A phenylalanine sits on a helix of our target, a GIY-YIG domain-containing protein, amid a hydrophobic patch edged by lysines. Against it, a 68-residue minibinder lays the second and third of its three helices. The structures and outcomes described here are computed predictions, and none has been checked by experiment.

The target: MTANTVTSDENSAFGGWLKSEMLKKGVTIGNLSEKTGITYTGIRNIVVGNTVSPRPETRKNLADALQETVPAAVEATIESEAASLPGMTWVDFTPSDLETVPQSGGVYVFYDITDRPVYVGKSNNNVRSRVKDHQTRFWFKEPLVVRGAFLAISDPDLCVKVETILIKFLGKHALLNVKGVTRDLED

The starting binder: DDDELVEELYEELIRAYRKARRKRRGRRGRFRARIDALNKLLSMVAKYGISDEVVDRLLDRLKKVFRR

Predicted structure:
Amino acid sequence: MTANTVTSDENSAFGGWLKSEMLKKGVTIGNLSEKTGITYTGIRNIVVGNTVSPRPETRKNLADALQETVPAAVEATIESEAASLPGMTWVDFTPSDLETVPQSGGVYVFYDITDRPVYVGKSNNNVRSRVKDHQTRFWFKEPLVVRGAFLAISDPDLCVKVETILIKFLGKHALLNVKGVTRDLED
Amino acid sequence: DDDELVEELYEELIRAYRKARRKRRGRRGRFRARIDALNKLLSMVAKYGISDEVVDRLLDRLKKVFRR
Repeated sequence: MTANTVTSDENSAFGGWLKSEMLKKGVTIGNLSEKTGITYTGIRNIVVGNTVSPRPETRKNLADALQETVPAAVEATIESEAASLPGMTWVDFTPSDLETVPQSGGVYVFYDITDRPVYVGKSNNNVRSRVKDHQTRFWFKEPLVVRGAFLAISDPDLCVKVETILIKFLGKHALLNVKGVTRDLED
Repeated sequence: DDDELVEELYEELIRAYRKARRKRRGRRGRFRARIDALNKLLSMVAKYGISDEVVDRLLDRLKKVFRR
């Protein structure tokens, strides 16, 4: 039986509430995963505070599985937390499955089988269209492209700036991006 | 002033990095701490509209720490 003390400074209001209710009721992450269909890793990330602002439907599913309603005070804090973290939450997707790829503007990163970033891209309007275009490239396959992550950004100038920062931060040698290639791959 | 801004923001970034490093050990801990610092920098850029020059100065300083 997993009895965990909250030791992370990174707990969100929802994550902290969820952890407390799980301890009170003796419910494990595995139990919640089975009841909700949410992955074990997804629930763990919420509980430990890695996922600060889970989607409303995710929060409802977890609360319903515990037969609880999220208290009004916790809901107010969730709203405040969401207002102070504008658009900086990464969304995972499976690059080979276009249905998992968001249909909005932003920046995305492809990761290989060892979780190293290998490509950074952007689209002002529709990342799914850009990922679809990549599917014809010889490098767009396992084990080099296994997982994607997307960051929603509606402002095109911010999109370009974030893309540039990611390329600079992640290093030229670890990425398939070449100097000039990202400029040529704009929408 | 840009020098004061860079110092202030760098202190916030390195604080986040070191906090993450203390919570997690080993190779995964170093990688996660770098990602936490990156997310903090991106949040600063989105929130404050920091100039490219300030961002470059912050990245240069962070790279020196990340080589350890």

That phenylalanine is the target's Phe169, initially covered by the binder's Leu38, Leu59 and Phe66. Each mutant changes the template, meaning the best binder so far.

Would a mutant with Arg25Lys and Leu38Ile bind better or worse than the template?

Result: Neither; it is predicted to be about the same. Position 25, in a loop, has no lasting contact either way. On helix 2, Leu38 touches the target's Leu166 and Phe169, while isoleucine keeps only Phe169. The binder shifts and its Leu42 picks up Leu166, perhaps compensating. The template stays.

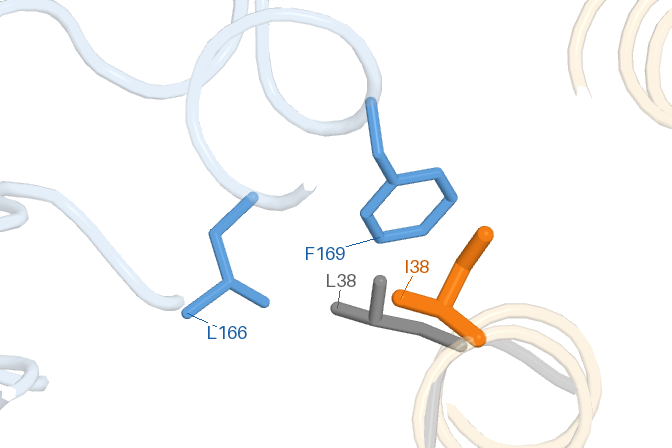
Leu38Ile, with the old side chain gray, the new one orange, and the target's Leu166 and Phe169 blue. Here and below, any dashes link polar atoms that lie close in one sampled model; some don't hold up in repeat predictions, and the text doesn't count them.

What happens to affinity when Leu38Ile and Val55Ile are introduced?

Result: Predicted affinity holds steady, so neither change is kept. Position 38 again gives up the target's Leu166. On helix 3, isoleucine at 55 rests against the target's Ile165 as valine does, suggesting room for a similar branched side chain.

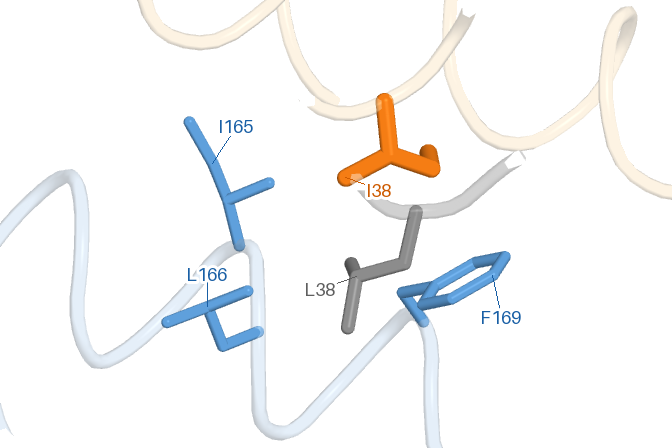
Leu38Ile beside the target's Ile165, Leu166 and Phe169.

If built, would a mutant with Leu41Arg and Lys63Leu beat the template?

Result: Probably not; it is expected to fall short. In the template, Leu41 only grazes the target's Ile165, and Lys63 the target's Lys168. The mutant cannot be placed reliably, so a penalty for putting charge beside the hydrophobic patch is only a guess.

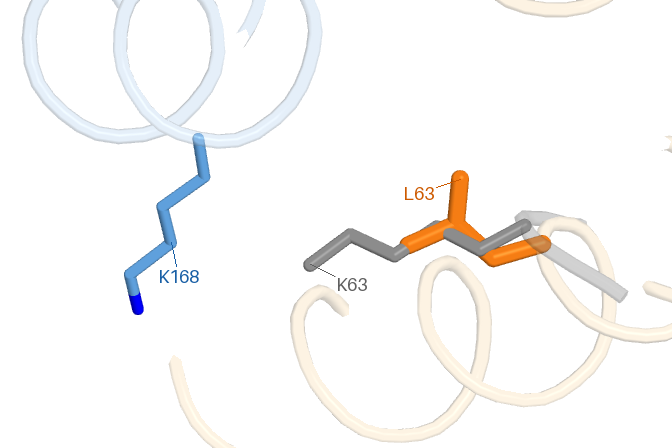
Lys63Leu near the target's Lys168.

Would a mutant with Asn39Trp and Val55Leu bind the target better or worse than the template?

Result: Worse, by prediction, with no dependable pose. Asn39 hydrogen-bonds to the target's Trp90, a bond that bulky tryptophan may be unable to reproduce. Leucine at 55 might also fit the target's Ile165 less well.

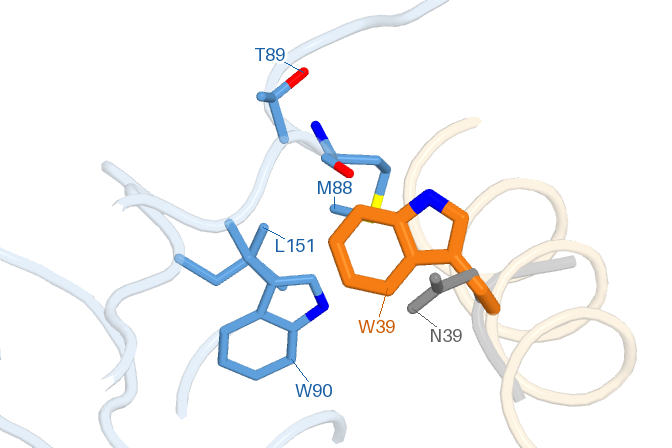
Asn39Trp among the target's Met88, Thr89, Trp90 and Leu151.

How does affinity respond to Glu12Gln and Ser43Phe?

Result: Predicted affinity rises sharply, and this mutant becomes the template. Ser43 hardly reaches the target's Met88, whereas phenylalanine lies across Pro86, Gly87 and Met88, a loop whose nonpolar surface plausibly suits a ring. The binder repositions, and on helix 1 Gln12 brushes the target's Ser53 and Leu85, where glutamate had no regular partner. Either change could contribute.

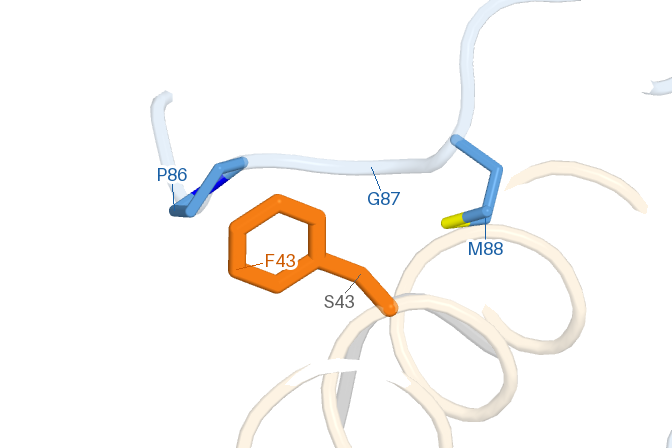
Ser43Phe with the target's Pro86, Gly87 and Met88.

Would a mutant carrying Leu38Met and Val55Glu outdo this template?

Result: Probably not; it is predicted to fall far short, and its placement is uncertain. In the template, Leu38 meets the target's Leu166 and Phe169, and Val55 meets the target's Ile165. Burying glutamate against isoleucine is a likely cost, though this pair alone cannot assign blame.

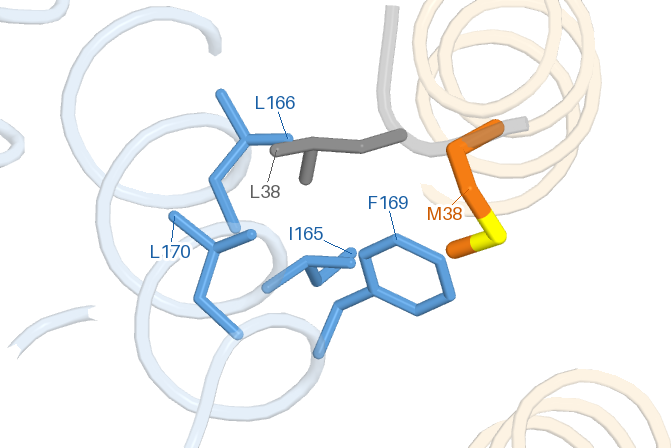
Leu38Met beside the target's Ile165, Leu166, Phe169 and Leu170.

Is binding better or worse with Phe31Tyr and Ile35Met?

Result: Better, as modelled, and both changes join the template. On helix 2, position 31 trades packing against the target's Pro117 for a light touch on Asp115. Position 35 skims the target's Tyr111 and Leu170 instead of Phe169 and Leu170. These faint contacts don't explain the gain, but helix 1 may: the binder's Leu5, Glu7 and Glu8 now engage the target's Asn45, Arg55 and Thr51, respectively.

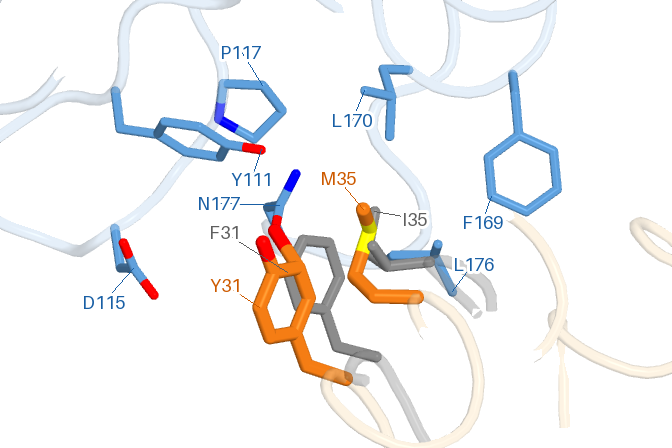
Phe31Tyr and Ile35Met amid target residues including Tyr111, Asp115, Pro117, Phe169 and Leu170.

What do Arg28Ala and Val55Ser do to affinity?

Result: Predicted affinity falls steeply. Alanine cannot keep Arg28's salt bridge to the target's Asp115, and small, polar serine lets go of the target's Ile165. The binder moves, shedding those new helix 1 contacts too. Both changes remove a well-matched pairing, so either may be responsible.

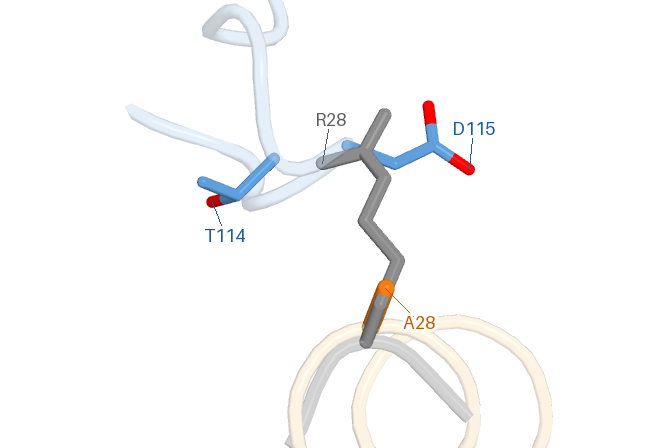
Arg28Ala next to the target's Thr114 and Asp115.

Could a mutant with Arg15Lys and Tyr48His beat the template?

Result: Probably not; it is expected to bind far more weakly. Arg15 hydrogen-bonds to the target's Ser53 and forms a salt bridge with its Glu79, while Tyr48 leans on the target's Asn50. In the shifted mutant, lysine and histidine instead meet the target's Glu10 and Ala76, respectively. Lysine preserves the charge, but perhaps not the hydrogen bonding of arginine's forked tip.

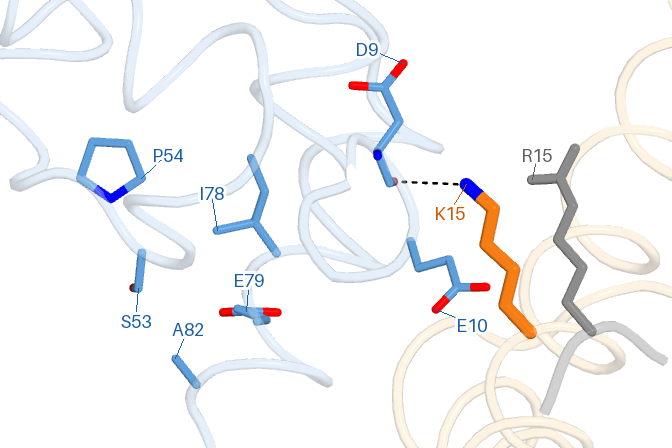
Arg15Lys with target residues including Glu10, Ser53, Glu79 and Ala82.

Would a mutant with Leu9Glu plus Lys63Ala bind better or worse?

Result: Far worse, according to the prediction. Leu9 lightly touches the target's Asn50 and Thr51; glutamate instead bonds to the target backbone at Ala72 and Ala73 as the binder shifts. Lys63 bonds to the backbone of the target's Lys168 and lies along Phe169, while alanine meets only the target's His173. The new hydrogen bonds apparently cannot repay what is lost.

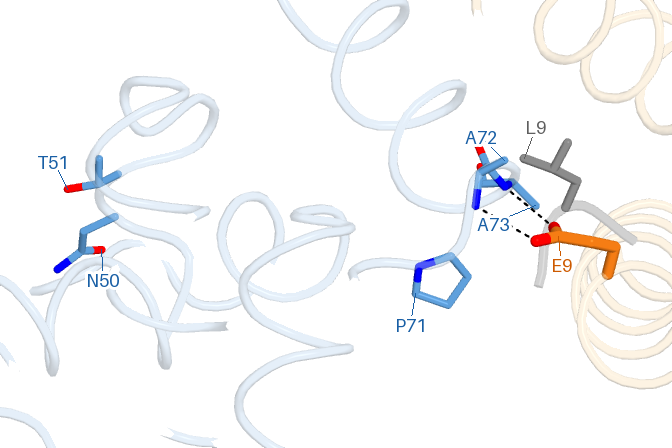
Leu9Glu with the target's Asn50, Thr51, Pro71, Ala72 and Ala73.

Where does affinity go with Glu7Tyr and Lys40Asn?

Result: Computed affinity drops a long way. Glu7's salt bridge to the target's Arg55 disappears, and tyrosine finds no stable partner. Lys40 packs against the target's Leu85 and bonds to its backbone, whereas the shorter asparagine bonds to the target's Ser80 in an altered pose. Lost charge and lost reach could both matter.

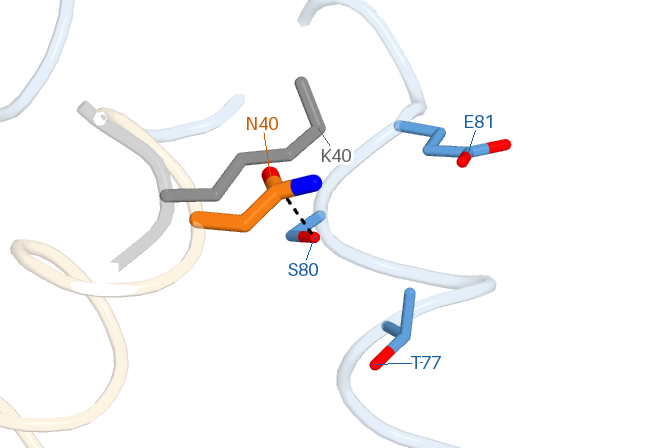
Lys40Asn near the target's Thr77, Ser80 and Glu81.

If built, would a mutant with Leu38Met and Phe66Leu bind more tightly than the template?

Result: Most likely, yes; it is predicted to bind better and becomes the template. Both positions stay on the target's Phe169, though 38 gives up the target's Leu166 and Leu170, so the contacts offer no clear reason. Methionine's acceptance here points toward Val55Glu as the trouble in its earlier pairing, albeit on a different template.

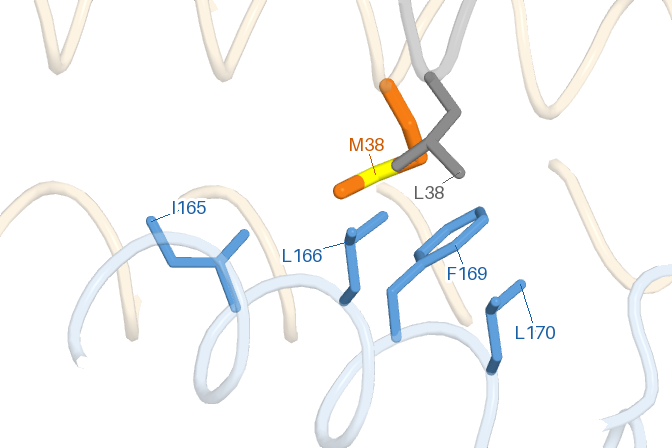
Leu38Met among the target's Ile165, Leu166, Phe169 and Leu170.

Would a mutant carrying Glu4Val and Arg32Tyr bind better or worse than this template?

Result: Worse, as modelled. Glu4 rests on the target's Ile38, and Arg32 forms a salt bridge with the target's Asp115. Neither replacement keeps a consistent contact, and the missing charge pair is a plausible cost.

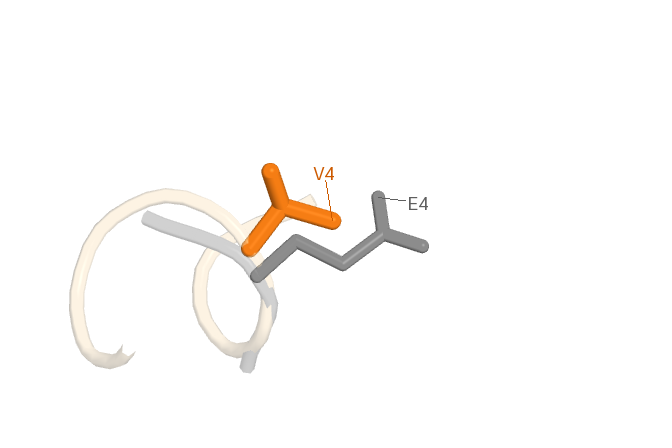
Glu4Val, with no target residue near enough to draw.

What happens to affinity with Arg32Met and Leu41Glu?

Result: Predicted affinity falls heavily, and no trustworthy pose emerges. Methionine has no charge to offer the target's Asp115, while glutamate puts one where Leu41 skirts the target's Ile165. Either mismatch could contribute.

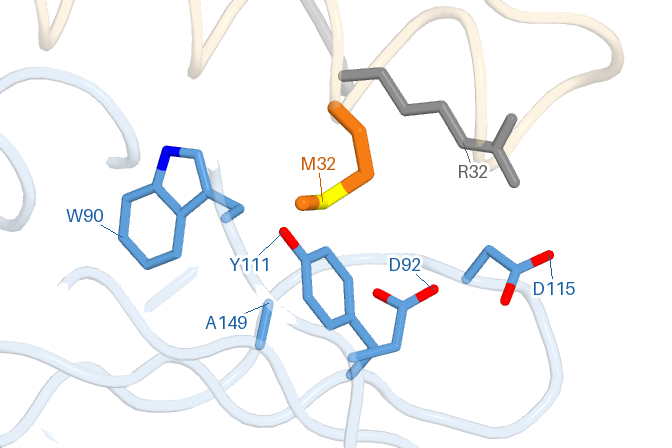
Arg32Met with target residues including Trp90, Asp92, Tyr111 and Asp115.

Would a mutant with Arg28Tyr and Met35Ile overtake the template?

Result: Probably not; its predicted binding is far weaker. Arg28 touches the target's Thr114 and Asp115, but tyrosine keeps only Asp115. Met35, by now settled against the target's Pro117, gives way to an isoleucine that just reaches the target's Tyr111. The binder shifts, perhaps missing arginine's charge or methionine's length.

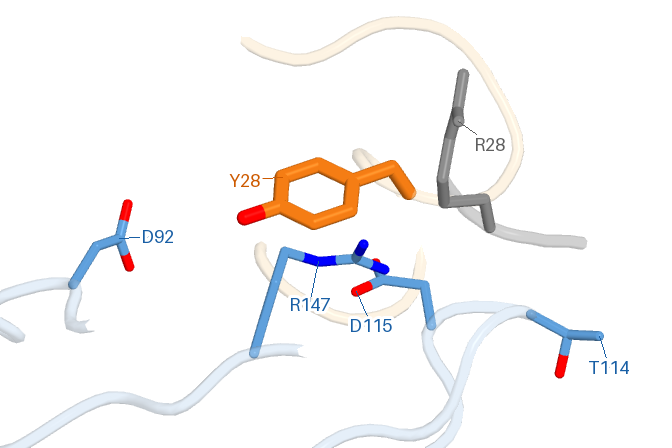
Arg28Tyr near the target's Asp92, Thr114, Asp115 and Arg147.

The best design overall carries Glu12Gln, Phe31Tyr, Ile35Met, Leu38Met, Ser43Phe and Phe66Leu. It is predicted to bind far better than the starting binder, with a confidently modelled interface.

Its sequence: DDDELVEELYEQLIRAYRKARRKRRGRRGRYRARMDAMNKLLFMVAKYGISDEVVDRLLDRLKKVLRR

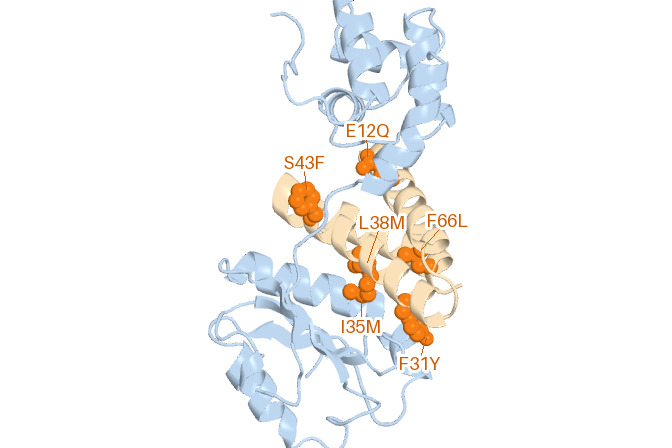
The final complex, with the target pale blue, the binder pale orange, and side chains that differ from the start as orange spheres.

So what does this target want? The predictions favor nonpolar side chains over its Ile165 and Phe169, supplied by the binder's Met38, Leu42, Val45, Val55, Leu59 and Leu66. At the rim, the binder's Asp52 and Asp56 pair with the target's Lys161 and Lys168. Along the target's stretch from Leu85 to Trp90, the favored binder offers an aromatic ring at 43 and hydrogen bonds from Asn39 and Lys40.

Farther out, the predictions favor arginines at binder positions 28 and 32 beside the target's Asp115, with the binder's Tyr31 and Met35 nearby. The binder's helix 1 contributes polar side chains, with Glu7, Glu8 and Gln12 facing the target's loop from Asn50 to Arg55.

Because the changes come in pairs, advice on any single position is an inference. Still, the predictions argue against charged or polar residues at binder position 55, charge at 41 and great bulk at 39, and against giving up the long charged side chains at 7, 15, 28, 32, 40 and 63.